Q: The target is a helix-turn-helix protein from Microbacterium: MATEVETRDEIEWLSPQQVADMLPGGVTVGKLERWRRLGGGPIFHKFGKTVAYLRSEVIDYIRQTACRSTSEAWTRARRSR

The starting antibody Fv, with heavy (HC) and light (LC) chains each numbered sequentially, is: VH: QVQLVESGGVVVQPGGSLRLSCAASGFTFSDYLMHWVRQAPGKGLEWVSLITWDSSEIHYSDSVKGRFTISRDNSKNSLYLQMNSLRTEDTALYYCAKGNPQYANPGYMEAWGQGTLVTVSS VL: QSVLTQPPSASGTPGQRVTISCSGSSANLGIFNVNWYQHLPGTAPKLLIYSNSYRPSGVPDRFSGSKSGTSASLAISGLQSEDEADYYCAALEDNGNWVFGGGTKLTVL

In silico complex, binder last:
Amino acid sequence: MATEVETRDEIEWLSPQQVADMLPGGVTVGKLERWRRLGGGPIFHKFGKTVAYLRSEVIDYIRQTACRSTSEAWTRARRSR
Amino acid sequence: QVQLVESGGVVVQPGGSLRLSCAASGFTFSDYLMHWVRQAPGKGLEWVSLITWDSSEIHYSDSVKGRFTISRDNSKNSLYLQMNSLRTEDTALYYCAKGNPQYANPGYMEAWGQGTLVTVSS
Amino acid sequence: QSVLTQPPSASGTPGQRVTISCSGSSANLGIFNVNWYQHLPGTAPKLLIYSNSYRPSGVPDRFSGSKSGTSASLAISGLQSEDEADYYCAALEDNGNWVFGGGTKLTVL
């Protein structure tokens, strides 16, 4: 087990592109940026000028939102584990 | 401490115009998206408009679009709402609210002013 | 356009658990998180829950939130008399607008 494990299963930082690839419905990096500006989308964090997403928080977002297919969203989110 | 102080609410006739102001202090105003939200007597909260920190994105509820204009002056830490073609249904307590920062977690209206009352009456 | 639907009222006695629902659509809660606000008349509204389930500093852990699909819920456990207030859900919509629910007046009996 990696030394970066927290109370959630695994600590993994994702780029906006990696998050866009996880989300269904054609979400682009540009759409994620617009969501951050307007106050929507998954929780994000800043380290200096770099935007990063915590994988567990993106998964929580997916679980709690309606996607085109909940089964498809869950399958897609779990593949990168 | 974060403070938001709205002003400019008065009694005005239908068809009239009015400009509301919101003075901000206790935070870096130019980093934050700002909202106007209103509450008509006996009614719930109704979102009115938002403006991003750089004014590059502006949205209005359908009930005010075309009649109201949101703006900000970051050098004066001030938010404005220009209200034209006022109707009796615009009668409400108008709040300004501090929205999401440019650099952090998803938005919410964390801090609110106490509101300024606009009455549109013949 | 889309409307977030809440029951107009809710009630409970001190110590009870009360839930307040918020029903939206694919254009708002189906895409975006829900926030909850507490509003005591005569005061400014107060943020209670953000991003579906997170509490800002100073909000007691007896307040909790959840969302599934286009539906959200605020739960108040260990109900207290000071919890008597209006409660609103709110969310971003895919057109860039924000929307509030109609509000729920909570009465503590």

A: Every structure and outcome here is predicted, and no binding has been measured.

Q: True or false: LC L92K/G96Y is predicted to cost the binder some binding.

A: True, a great deal, and no reliable pose emerges. L92 rests against target L38 and G40, while G96 only grazes target R34 and L38. A charge in that nonpolar contact or a ring replacing glycine could be responsible.

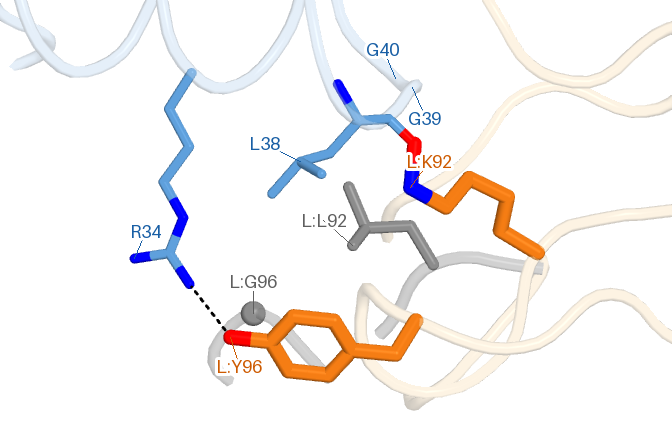
LC L92K/G96Y near target R34, L38 and G40, with old side chains gray, new ones orange and the target blue. In every panel, a dashed line is a polar contact in that particular model; only those that persist from model to model count as bonds in the text.

Q: Is HC Y103W with LC I31K a tighter or looser binder in the model?

A: Far looser, with its placement uncertain. Y103 lies against target K46; I31 packs against target W35 and hydrogen-bonds through its backbone to Y61. Lysine may suit that aromatic patch poorly, though the larger tryptophan could also interfere.

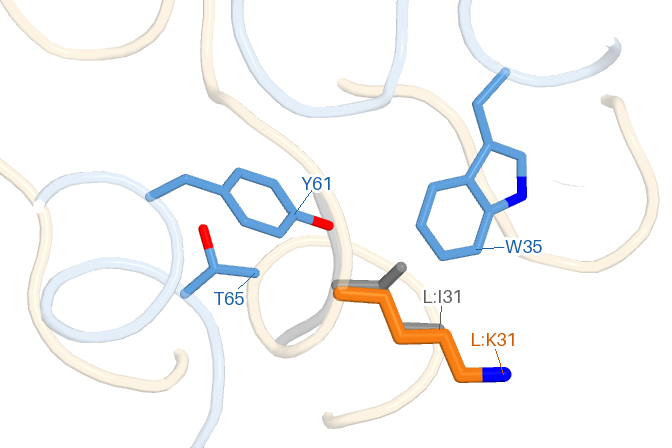
LC I31K beside target W35, Y61 and T65.

Q: Say whether HC Y103G/P106N raises predicted binding.

A: It doesn't; it lowers it, leaving the pose in doubt. The mutations remove the rings touching target K46 and F44, and may also make CDR-H3 floppier.

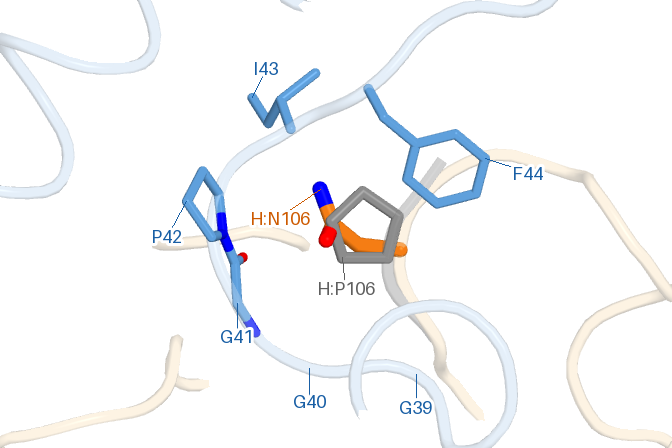
HC P106N beside target G39 through F44.

Q: Would HC Q102N with LC N33A be a predicted gain or loss?

A: A gain, and it becomes the template. Q102 has no stable contact, whereas N102 brushes target K46. LC N33 hydrogen-bonds to the target's G41 backbone; A33 instead bonds backbone to backbone with G40. Nearby, LC S53 replaces N52 in bonding to target Q64, and LC K67 switches its bond from Q64 to T65. Alanine may let the backbones approach, but neither mutation is isolated.

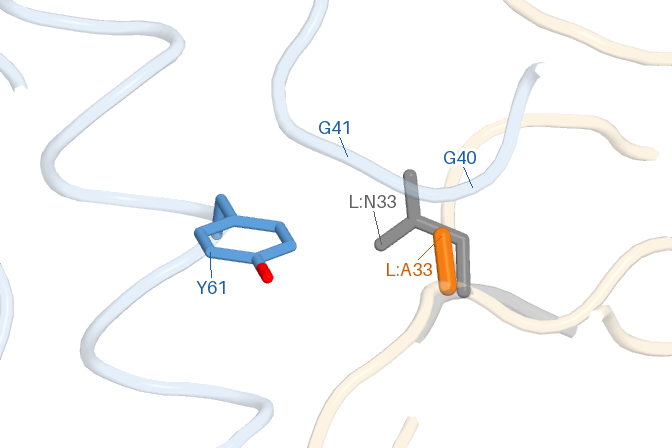
LC N33A near target G40, G41 and Y61.

Q: True or false: HC N100F/Y103E weakens predicted binding.

A: False; it barely shifts, so the template stays. N100 has no persistent contact in this template, and F100 settles against target L38 and G39. Y103 skims target F44 and K46, E103 only F44. The added packing brings no evident net benefit.

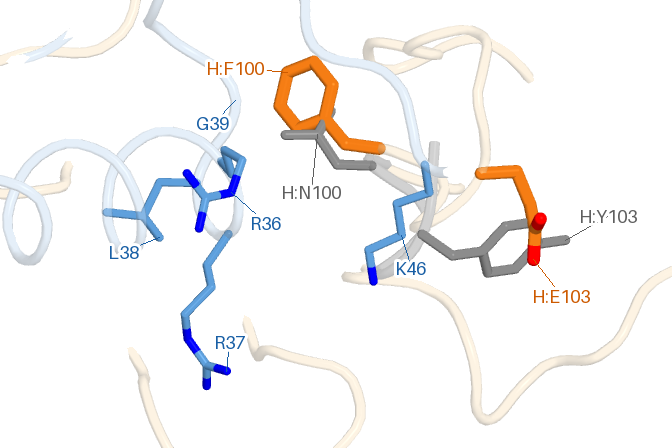
HC N100F/Y103E near target L38, G39 and K46.

Q: True or false: HC L50Y with LC L29F would cost binding in the model.

A: True, heavily, and no convincing complex forms. L50 packs against target L38, and L29 hardly reaches target T65. The larger rings may crowd the interface or distort their own loops.

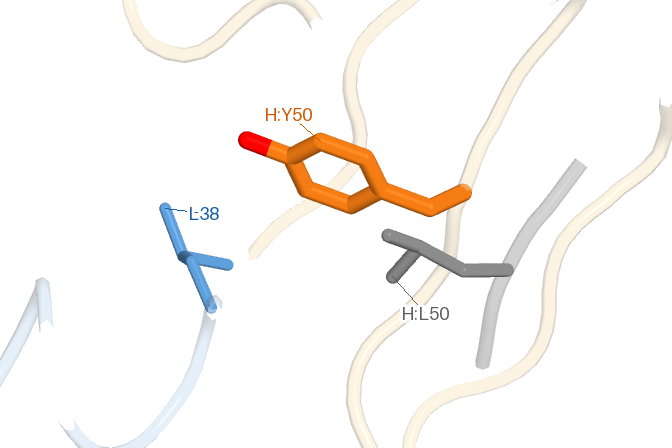
HC L50Y beside target L38.

Q: Is HC W53F with LC A33F predicted to bind more tightly or loosely?

A: Much more loosely, without a dependable pose. W53 lies against target R37, and A33 bonds to the target's G40 backbone. Phenylalanine may not fit where the backbones meet, though W53F could contribute.

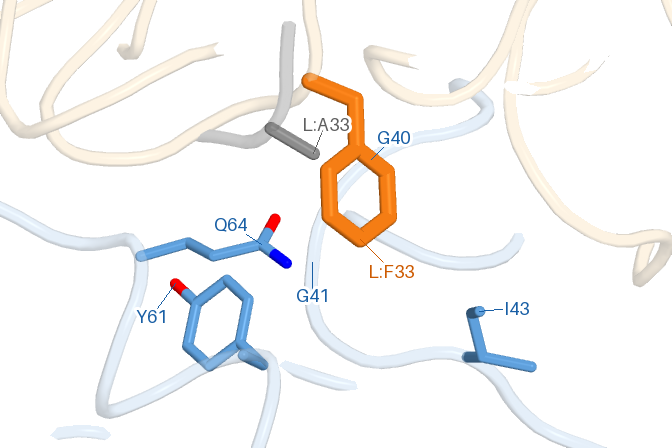
LC A33F near target G40, G41 and Y61.

Q: Say whether HC L33A/Y103E raises computed binding.

A: It does, giving a new template. HC A33 gives up leucine's packing against target L38 and just touches R37. E103 keeps tyrosine's faint contact with target K46 but not F44. Glutamate could complement that lysine, yet no salt bridge appears, and the contacts don't explain the gain.

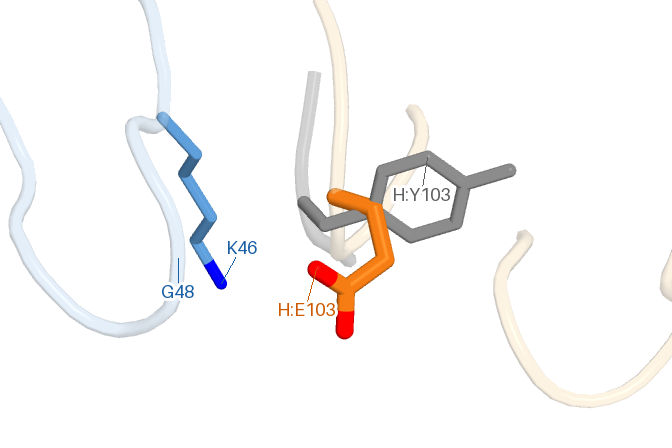
HC Y103E near target K46 and G48.

Q: Would LC F32I/A33R be a gain or loss in the prediction?

A: A large loss, with no trustworthy placement. F32 packs against target W35 and G40, beside A33's backbone bond. Losing the flat ring could hurt, as could forcing arginine against the target's glycine-rich loop.

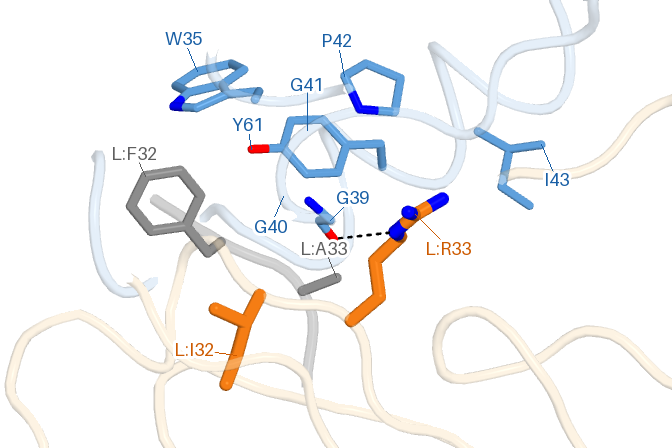
LC F32I/A33R near target W35, G40 and G41.

Q: True or false: HC A33D/P101Y makes a weaker predicted binder.

A: True, much weaker, and the pose is unresolved. A33 and P101 only graze target R37 and F44, respectively. Burying aspartate may be costly, or replacing proline may reshape CDR-H3.

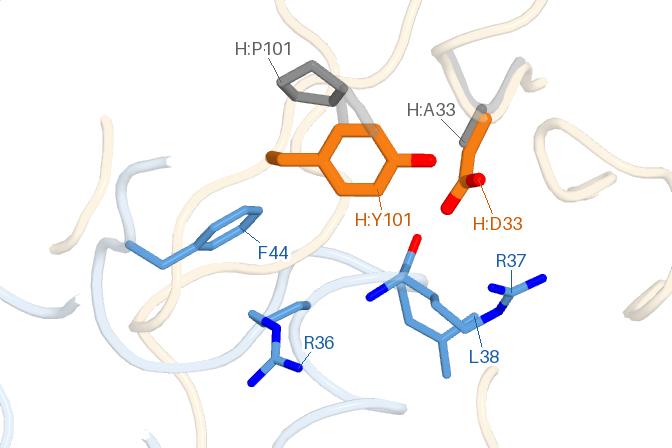
HC A33D/P101Y overlaid on the earlier pose, near target R37, L38 and F44.

Q: True or false: HC A33M/N102M is expected to cost binding.

A: True, a lot, and the pose shifts. M33 packs against target L38 instead of brushing R37, but M102 loses the hydrogen bonds N102 makes to target K46 in this template. CDR-H3 gains contacts elsewhere, while LC A33 and S53 lose their bonds to target G40 and Q64. More nonpolar packing apparently cannot compensate.

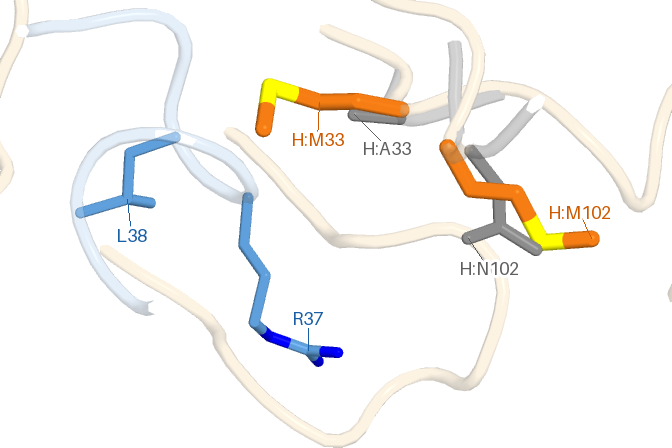
HC A33M/N102M near target R37 and L38, with the old binder overlaid on the new pose.

Q: Is HC W53D with LC I31N tighter or looser, as modelled?

A: Neither; it roughly matches the template, which stays. D53 trades tryptophan's packing against target R37 for a salt bridge. N31 keeps the backbone bond to target Y61 but loses the W35 packing. A gain and a loss may cancel, or both may be minor.

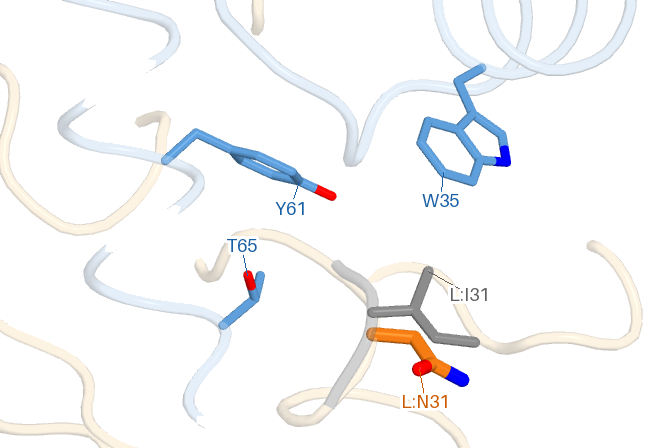
LC I31N beside target W35, Y61 and T65.

Q: Say whether HC W53D/N100F raises predicted binding.

A: It does, and this becomes the template. Yet D53 only brushes target R37, where tryptophan packs, and F100 barely reaches target G39, giving up N100's packing there and its bond to the R36 backbone. Elsewhere, HC N102 gains packing against target F44, and LC K67 bonds to the target's Q64 backbone as LC S53 loses its Q64 bond. The benefit may be indirect. Each mutation is neutral in its earlier pairing, so context seems to matter.

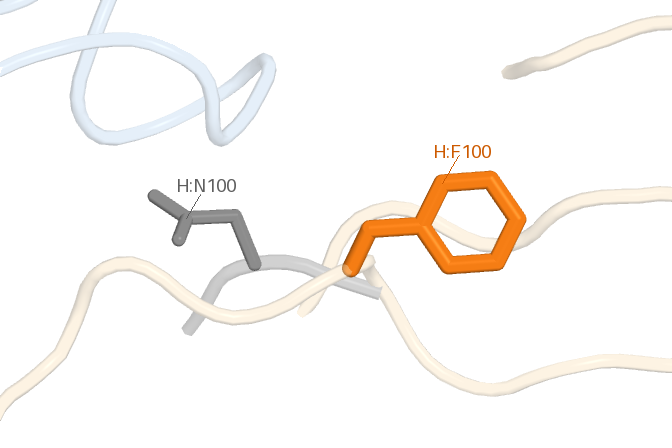
HC N100F, with the old binder overlaid on the new pose and no target residue close enough to draw.

Q: Would HC L50K/T52Y be a computed gain or loss?

A: A steep loss, with no credible pose. L50 packs against target L38, while T52 skims R37 and L38. Charge or bulk beside that target leucine is a plausible cause.

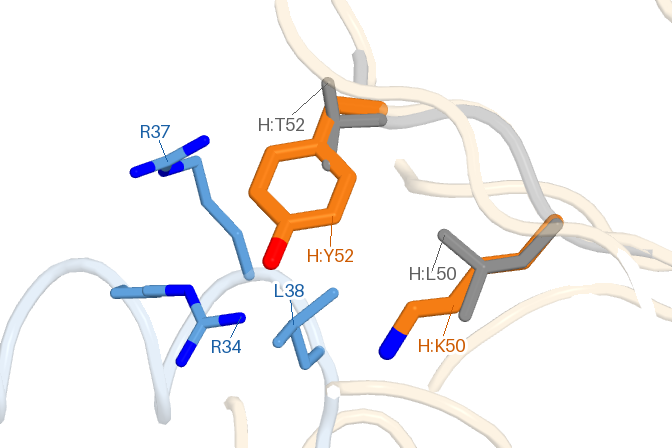
HC L50K/T52Y overlaid on the earlier pose, near target R34, R37 and L38.

Q: True or false: HC E103P with LC F32M weakens modelled binding.

A: True, it becomes weaker. E103 now packs against target F44 and K46, whereas proline makes no lasting contact. HC N102 and A104 lose their backbone-to-backbone bonds with target F44, despite new hydrogen bonds from the loop. M32 keeps target W35 but loses G40. Proline may disrupt the backbone pairing, though methionine could share the blame.

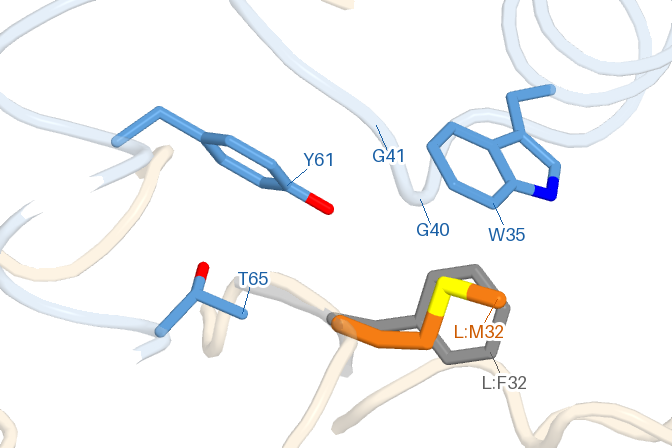
LC F32M near target W35, G40 and G41.

Q: True or false: HC S56G with LC G30L costs predicted binding.

A: True, binding drops. Glycine removes S56's hydrogen bond to target R37. L30 adds only a glancing touch of target R68 to glycine's light contacts with T65 and A66, and LC K67 loses its bond to target Q64. Either lost bond could matter.

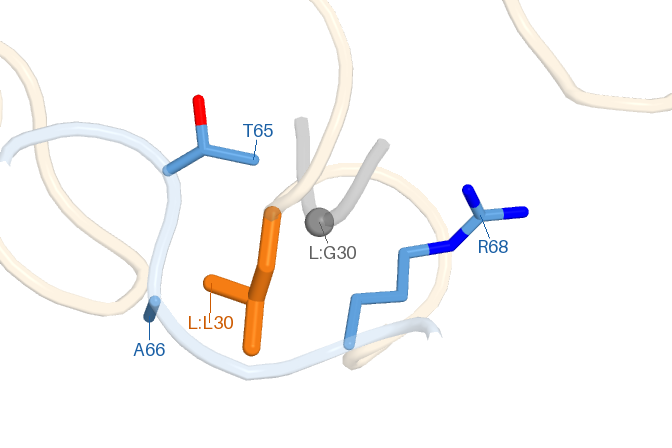
LC G30L near target T65, A66 and R68.

Q: Is HC N102D with LC Y50E a tighter or looser predicted binder?

A: Far looser, and it cannot be placed with confidence. N102 packs against target G39 and F44 and bonds to the G41 and F44 backbones; Y50 rests on target I43. Aspartate lacks asparagine's side-chain hydrogen-bond donor, and glutamate puts charge against a nonpolar residue, so either could be responsible.

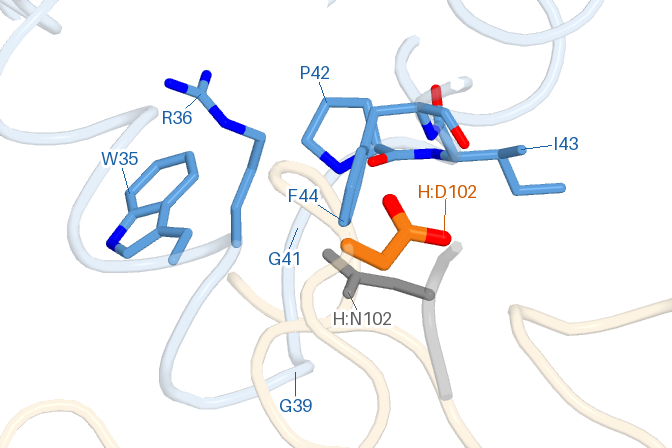
HC N102D overlaid on the earlier pose, near target G39, G41 and F44.

Q: Which design is best overall?

A: The one carrying HC L33A/W53D/N100F/Q102N/Y103E and LC N33A. It is predicted to bind far better than the start, with a confidently modelled interface: VH: QVQLVESGGVVVQPGGSLRLSCAASGFTFSDYAMHWVRQAPGKGLEWVSLITDDSSEIHYSDSVKGRFTISRDNSKNSLYLQMNSLRTEDTALYYCAKGFPNEANPGYMEAWGQGTLVTVSS VL: QSVLTQPPSASGTPGQRVTISCSGSSANLGIFAVNWYQHLPGTAPKLLIYSNSYRPSGVPDRFSGSKSGTSASLAISGLQSEDEADYYCAALEDNGNWVFGGGTKLTVL

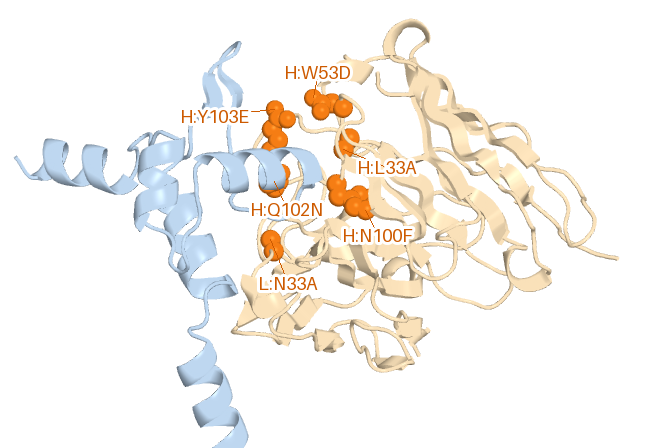
The final complex, with the target pale blue, the binder pale orange and mutated side chains as orange spheres.

Q: What does this target want from a binder?

A: The predictions favor nonpolar side chains around target L38, supplied by HC L50 and LC L92 and W98, and against target W35, supplied by LC I31 and F32. LC Y50, S51 and Y54 cover target I43. The target's G39 to F44 stretch suits close backbone pairing, with small LC A33 at G40 and HC N102 and A104 at F44, while HC E103 lies against F44 and K46.

Polar partners serve the edges: HC E57 forms a salt bridge with target R34, and HC S56, LC Y54 and LC K67 hydrogen-bond to target R37, D60 and Q64, respectively.

The predictions argue against bulk at position 33 of either chain, new charges facing target L38, W35 or I43, proline at HC 103, and giving up HC N102's amide. Because the mutations come in pairs, these preferences remain inferences.